# Shaping a minibinder against a putative gamma-glutamylcyclotransferase

The target was a putative gamma-glutamylcyclotransferase from Eubacteriales, possibly a single domain of the full protein.

Target sequence: MIKIFVYGTLMRGGCYHKQFLAGHKFLGKGVISDYALYDLGSYPGIVPEEGEQVKGEVYGIDWRTMHKIDDLEDKGSLYSRKRVKVMLEDGKFTRAYIYVWNGPVSPENKVDFDRQPWREKDS

Starting minibinder, 69 residues: MEEEIREKLKRAKEGTVAEVTLDGYMAHVFRLDGVLTLLKVKPIDRPDDREASERVEREVRRIIAEVNQ

The predicted pose of the binder on its target:
Amino acid sequence: MIKIFVYGTLMRGGCYHKQFLAGHKFLGKGVISDYALYDLGSYPGIVPEEGEQVKGEVYGIDWRTMHKIDDLEDKGSLYSRKRVKVMLEDGKFTRAYIYVWNGPVSPENKVDFDRQPWREKDS
Amino acid sequence: MEEEIREKLKRAKEGTVAEVTLDGYMAHVFRLDGVLTLLKVKPIDRPDDREASERVEREVRRIIAEVNQ
Repeated sequence: MIKIFVYGTLMRGGCYHKQFLAGHKFLGKGVISDYALYDLGSYPGIVPEEGEQVKGEVYGIDWRTMHKIDDLEDKGSLYSRKRVKVMLEDGKFTRAYIYVWNGPVSPENKVDFDRQPWREKDS
Repeated sequence: MEEEIREKLKRAKEGTVAEVTLDGYMAHVFRLDGVLTLLKVKPIDRPDDREASERVEREVRRIIAEVNQ
């Protein structure tokens, strides 16, 4: 079982959740540290930033689903896959894969922790 | 059409990714400090063809250059 932490369009209610994560085990809501969340318009991105946090969801998946998500996230170009520690709501820690944005960010589009999780726009 | 791409890129918001399509490819374009930069060209529901993707990349870069002027 591979664990993935998602913070954008793959979360429950997001436009890609049903396609990629429906039927996979939900392991809980969680928080990762030392990453900041940026609104990129139609989807978000996270980048390393000491002292910042990102809210998201953890799922258990298989390698076939991981490869499909790698294609969605354009692994190695738009996003890089990393493995990090996630603090779950019950206070337990787990390690999960995340997708880190490789592109630029604008400081004005940072999403502070209290405004997370990121939400898709209705248009 | 090229004009639709140009108009979408002109309306791109600061700090966001604009997605435009050309010849079965999607180009991801980022606006930072008012300047557009091409991030990636990726096939949509078609096999990737290096000649086609390079042609799309060149055409999108040309339109970007026009918008940036």

The site consisted mostly of loops and drew on three parts of the target: D39 to Y43, a stretch containing D71, D74 and L78, and another from W101 to N109. Strand 1 of the starting binder lay against the first, with a backbone hydrogen bond joining binder V17 to target L40. Strands 2 and 3 and the loop before strand 1 reached the other two.

All structures and binding outcomes described here were computed rather than measured.

## 1. F30->R + L39->A + K42->I

Predicted affinity declined steeply from the starting design. Binder F30 had rested on target P104 and V105, binder L39 had touched target L78 and W101, and binder K42 had hydrogen-bonded to the backbone of target D71. The mutant could not be placed reliably, and no single mutation could be blamed.

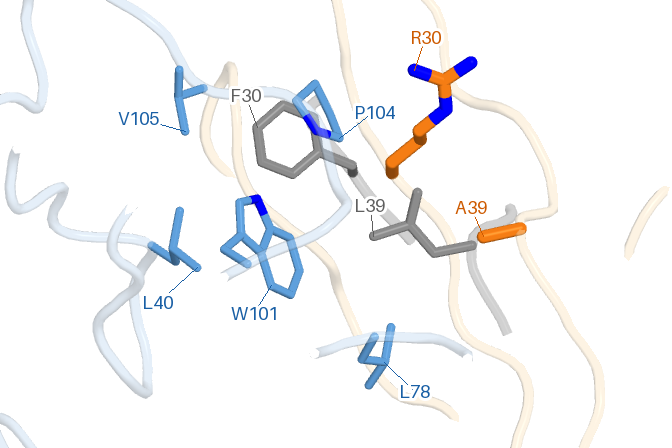
F30->R + L39->A near target L40, L78, W101, P104 and V105, with old side chains gray, new ones orange and target residues blue. Throughout, dashed lines are the polar contacts of just the one model drawn; some don't hold up in repeat predictions, and the text doesn't count them.

## 2. R6->Y + H28->P + R61->E

Modelled binding dropped sharply, leaving no dependable pose. Of these binder residues, only H28 had held a steady contact, with target L78. Proline lacks a backbone NH and may have disrupted strand 2, although the helix mutations could also have contributed.

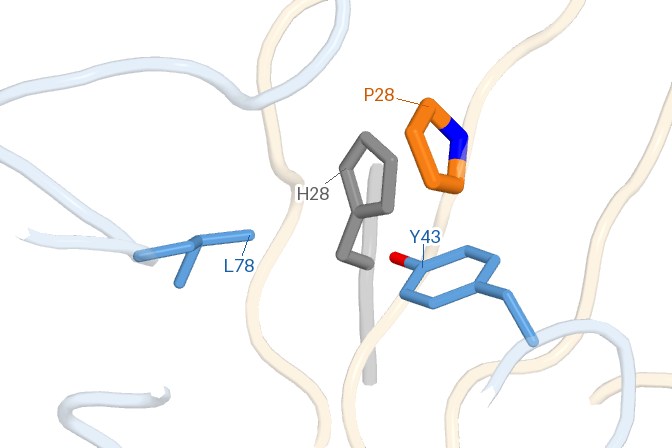
H28->P beside target Y43 and L78.

## 3. K42->E

Judged against the starting design, this mutant's predicted hold was looser, and its placement uncertain. The binder's lysine had hydrogen-bonded to the backbone of target D71. Glutamate cannot donate that bond, and its negative charge probably suited acidic target D71 and D74 poorly.

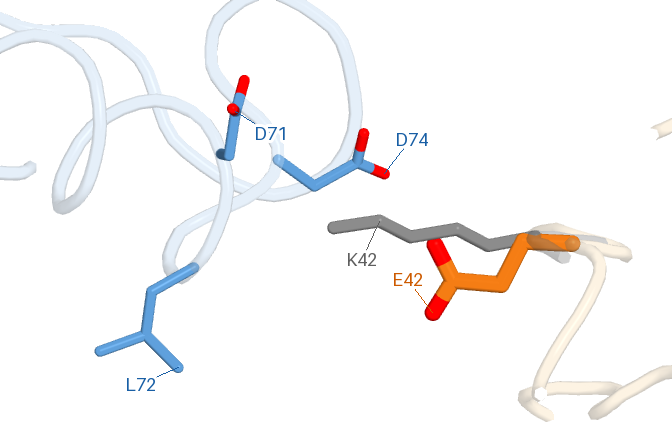
K42->E near target D71, L72 and D74.

## 4. L32->F + K40->V

Computed affinity improved over the start, making this the best design so far. Binder L32 had touched target S106, whereas F32 lay against target P104 and V105, a nonpolar surface plausibly suited to a ring. Binder K40 had leaned on target S77 and L78, while the shorter V40 only grazed target D74 and L78.

Elsewhere, binder E19 gained a hydrogen bond to target S42, binder H28 shifted from target L78 to Y43, and binder E14 no longer sat near the like charge of target E108. Both mutations were carried forward, their separate contributions unresolved.

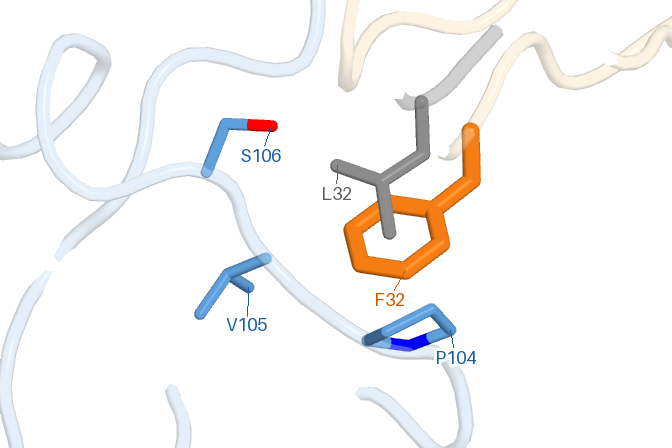
L32->F beside target P104, V105 and S106.

## 5. V17->Q + F30->W

Predicted binding fell steeply, and no credible complex emerged. Binder V17 had paired its backbone with target L40 and touched target Y43, while binder F30 had sat against target W101 and P104. Glutamine may have supported the strand less well, or tryptophan may have been too bulky.

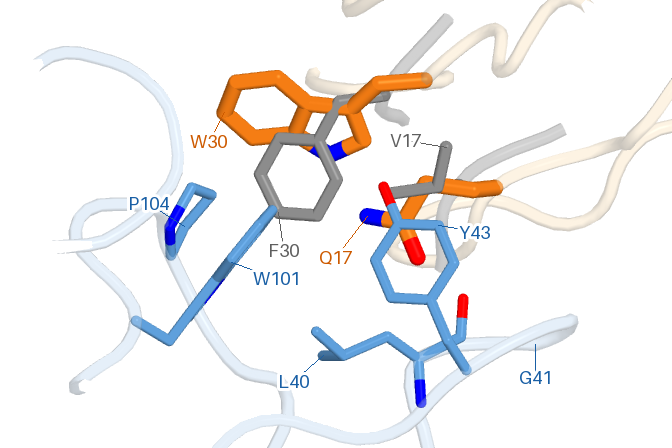
V17->Q + F30->W with target L40, G41, Y43, W101 and P104.

## 6. E14->Y

Against the best design so far, the modelled hold was far looser, with no settled pose. Binder E14 had bonded to target N109 through its backbone, which tyrosine could also supply, so that contact did not explain the loss.

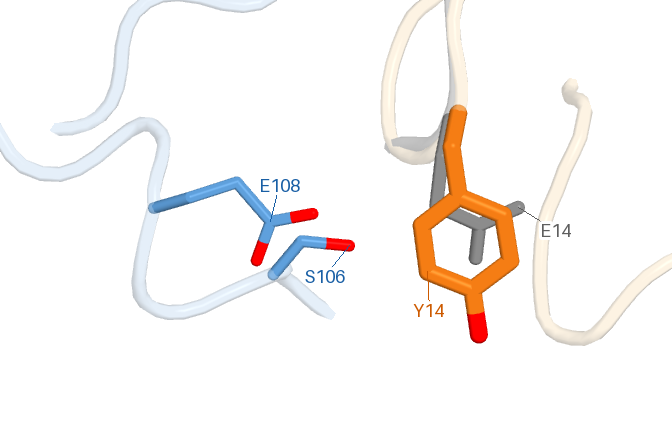
E14->Y near target S106 and E108.

## 7. F32->Q + K42->R

Expected affinity declined, and the binder's position became uncertain. Binder F32 had covered target P104 and V105, and binder K42 had bonded to the backbone of target D71 and L72. Arginine preserved the charge, so the cause may have been its different shape or the loss of the phenylalanine ring.

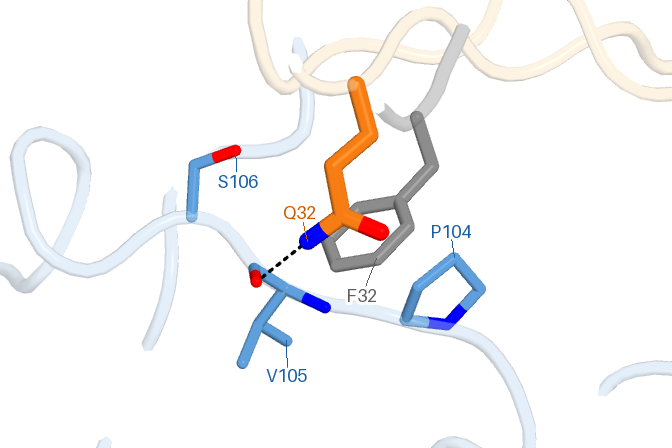
F32->Q beside target P104, V105 and S106.

## 8. F32->L + E59->A

Computed binding dropped. The restored leucine touched target P104 and S106 instead of P104 and V105, binder H28 returned from target Y43 to L78, and binder E19 lost target S42. Binder position 59 made no steady contact in either form, suggesting that the ring mattered, though an effect on helix 2 remained possible.

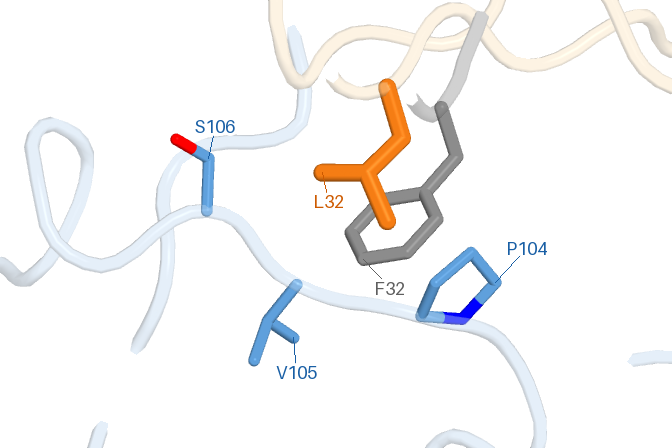
F32->L with target P104, V105 and S106.

## 9. E19->L

The predicted hold was firmer than that of the best design so far, and the mutation was kept. Leucine gave up glutamate's hydrogen bond to target S42 but still nestled against that residue. The backbone of binder V17 now bonded to target S42, binder V40 settled on target L78, and binder K42 traded its bond to target L72 for a salt bridge with target D74. A nonpolar side chain here apparently let the sheet seat better.

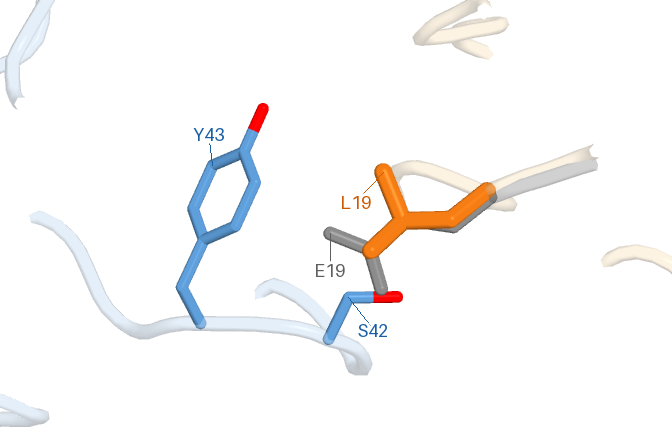
E19->L beside target S42 and Y43.

## 10. D33->K + V35->R

Modelled affinity improved, and both mutations were carried forward. Neither binder position touched the target steadily before or after, and binder F32 lost its contact with target V105, so the contacts did not account for the gain. Added positive charge might have helped at a distance.

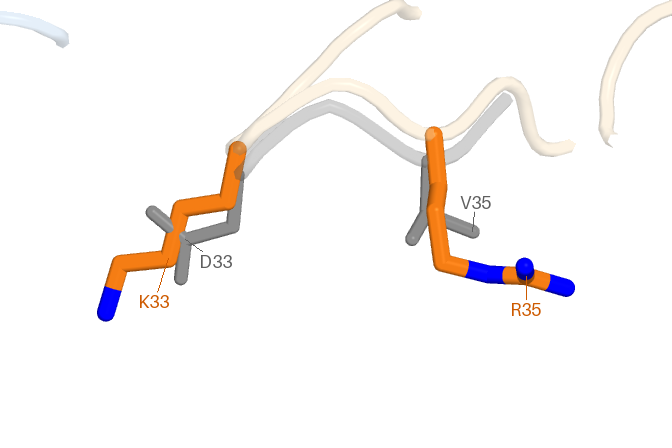
D33->K + V35->R, with no target residue close enough to draw.

## 11. H28->I + F32->I + V40->N

Expected binding dropped heavily, and the mutant had no trustworthy pose. Binder H28 had both touched and hydrogen-bonded to target Y43, while binder F32 and V40 had met target P104 and L78, respectively. Isoleucine offers neither a side-chain hydrogen bond nor a flat ring, and asparagine is a polar partner for leucine, so any of the changes could have hurt.

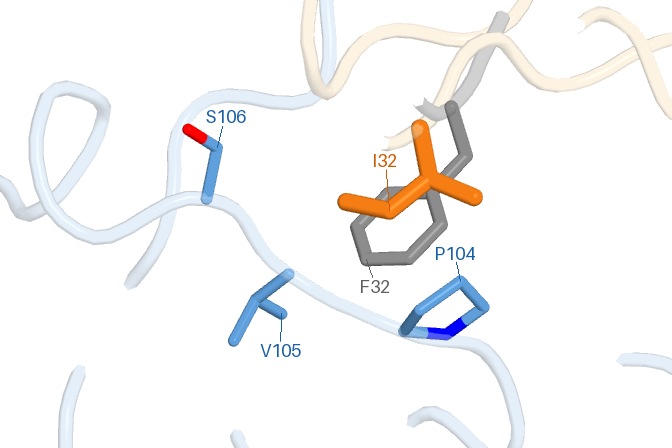
F32->I near target P104, V105 and S106.

## 12. H28->F + F32->Q + V40->K

Judged against the best design so far, the computed hold was much looser. Binder F28 sat on target L78 instead of Y43. Binder Q32 replaced packing against target P104 with a hydrogen bond to the backbone of target V105, and binder K40 formed a salt bridge with target D74 and a hydrogen bond with target S77.

Meanwhile, binder V17 and L19 lost target S42, binder F30 lost target W101, and binder E14 approached target E108. The new polar bonds seemingly could not repay this rearrangement.

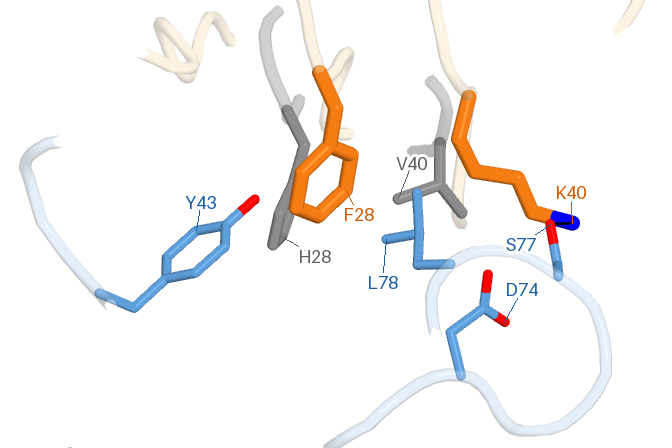
V40->K + H28->F among target Y43, D74, S77 and L78.

## 13. F30->R + F32->H + K42->I

Predicted affinity declined greatly, with no reliable placement. The binder's phenylalanines had together covered target W101 and P104, and its K42 had engaged the backbone of target D71 and the charge of target D74. The mutations probably mismatched both regions, putting polar groups on a nonpolar patch and a hydrocarbon beside acids.

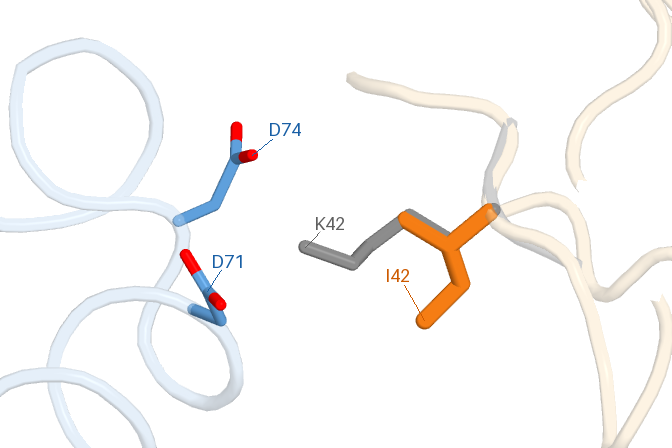
K42->I near target D71 and D74, with the mutant laid onto the earlier design's pose.

## 14. E7->R

Modelled binding stayed about level, and the mutation was not kept. Neither side chain at this position in the binder's first helix made steady contact with the target, consistent with the charge reversal mattering little.

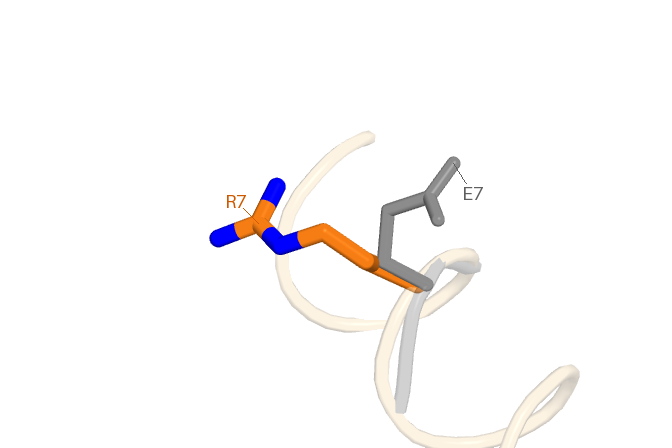
E7->R, with no target residue near enough to show.

## 15. F30->L + F32->L

The expected hold was far looser than that of the best design so far. Both leucines still reached target P104, but binder position 30 lost target W101, and binder E14 came close to the like charge of target E108. Hydrophobicity alone appeared insufficient on this patch, where aromatic rings offered broader faces to tryptophan and proline.

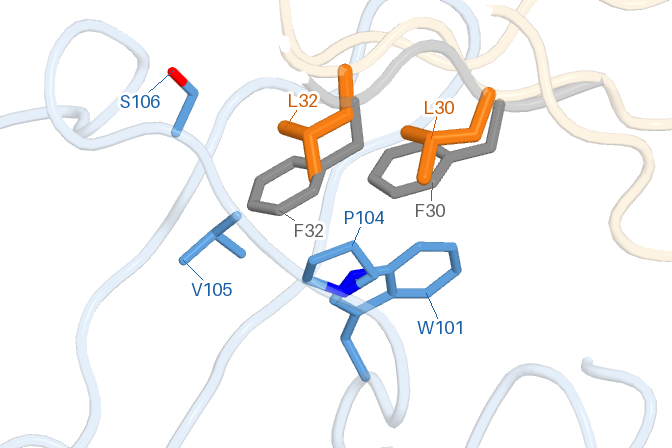
F30->L + F32->L with target W101, P104, V105 and S106.

## 16. M1->G + A12->L + V20->L

Computed affinity improved, and this became the best design so far. None of these binder positions contacted the target steadily in either form, but binder K42 gained a salt bridge with target D71. The effect was presumably indirect, perhaps through the binder's own packing, and could not be assigned to one mutation.

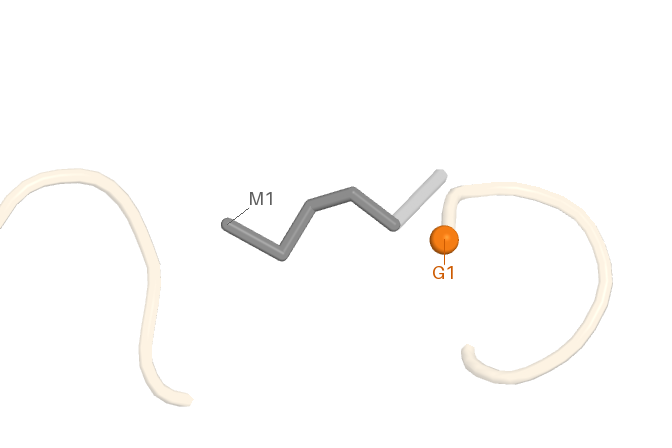
M1->G, with no target residue close enough to draw.

## 17. K13->I + E14->F + F32->H

Predicted binding dropped steeply, and no convincing pose remained. Binder K13 and the backbone of binder E14 had hydrogen-bonded to target N109, while binder F32 had rested on target P104. A greasier loop, a more polar ring, or both may have been responsible.

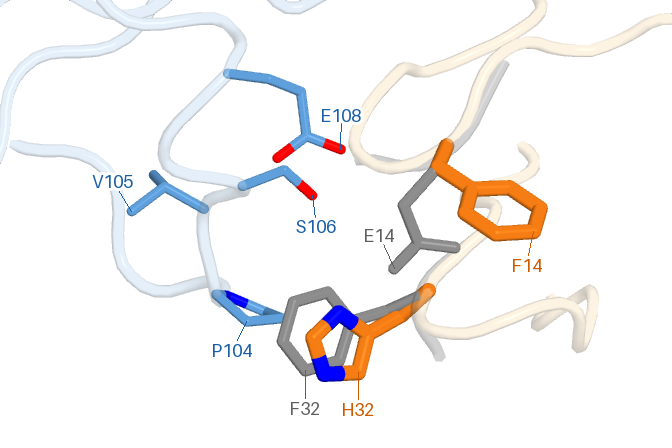
E14->F + F32->H near target P104, V105, S106 and E108.

## 18. E14->P

Against the best design so far, the modelled hold was much looser. Proline retained the backbone hydrogen bond to target N109, so the contacts left the result unexplained. Its rigid ring may have strained the binder's loop.

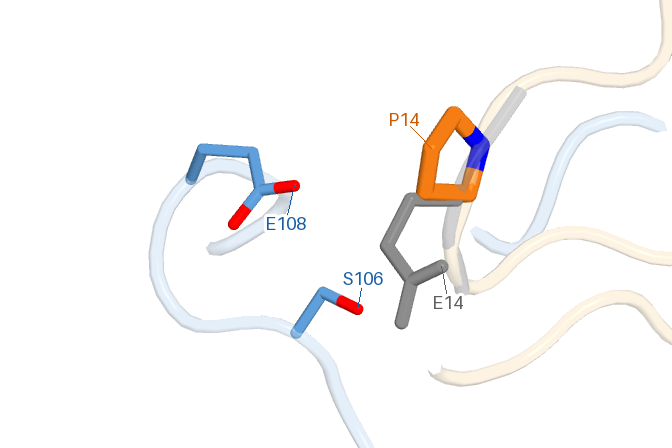
E14->P near target S106 and E108.

## 19. L19->E + F30->M

Expected affinity declined. Binder E19 kept contact with target S42 and added Y43, and binder M30 still met target W101 and P104, but binder K42 lost its salt bridge with target D71. The result agreed with the preference for leucine in mutant 9, leaving methionine's own effect unknown.

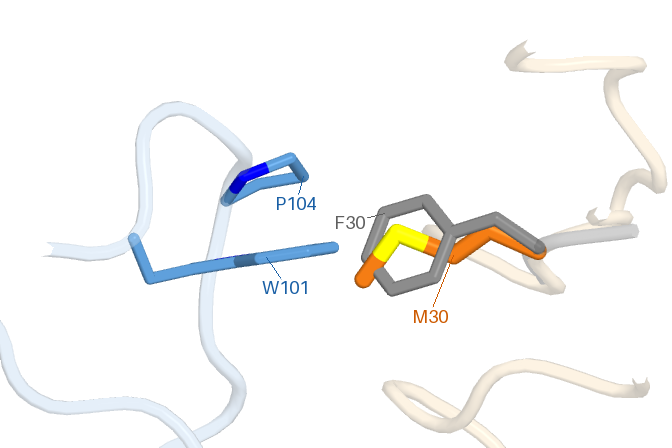
F30->M beside target W101 and P104.

## The final design

Mutant 16 was the best overall, with a confidently modelled interface and far better predicted binding than the start. It carried M1->G + A12->L + E19->L + V20->L + L32->F + D33->K + V35->R + K40->V.

Final sequence: GEEEIREKLKRLKEGTVALLTLDGYMAHVFRFKGRLTLLVVKPIDRPDDREASERVEREVRRIIAEVNQ

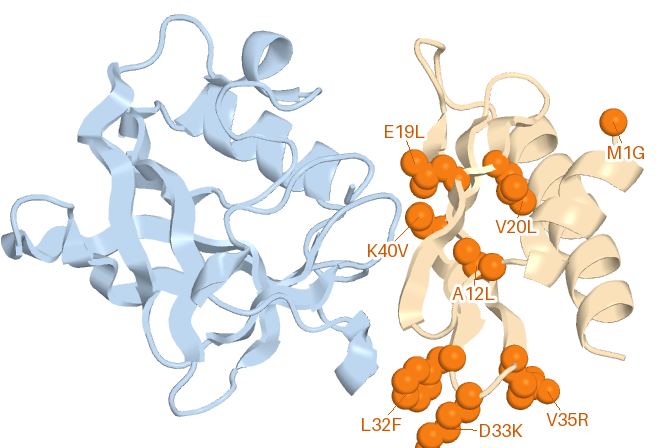
The final complex, with the target pale blue, the binder pale orange and side chains that differ from the start as orange spheres.

## What this target wants from a binder

The predictions favored a binder strand laid along target L40 to Y43, with binder T16 packing, V17 supplying backbone hydrogen bonds, and leucine rather than glutamate at position 19. Binder H28 added a ring able to hydrogen-bond to target Y43. Phenylalanines at binder positions 30 and 32 suited the patch formed by target W101 and P104, and nonpolar binder L39 and V40 covered target L78. The preferences at positions 28, 30, 32, 39 and 40 rested on combined mutations and were therefore less certain.

Among polar contacts, the predictions favored binder K42 beside target D71 and D74, and the binder's K13 and E14 loop beside target N109. Single mutations argued against glutamate at binder position 42 and tyrosine or proline at 14, while combined ones argued against aliphatic or polar replacements for the phenylalanines. Positions outside the interface could also raise predicted affinity, whereas new hydrogen bonds and salt bridges were no guarantee of a gain when the surrounding packing was lost.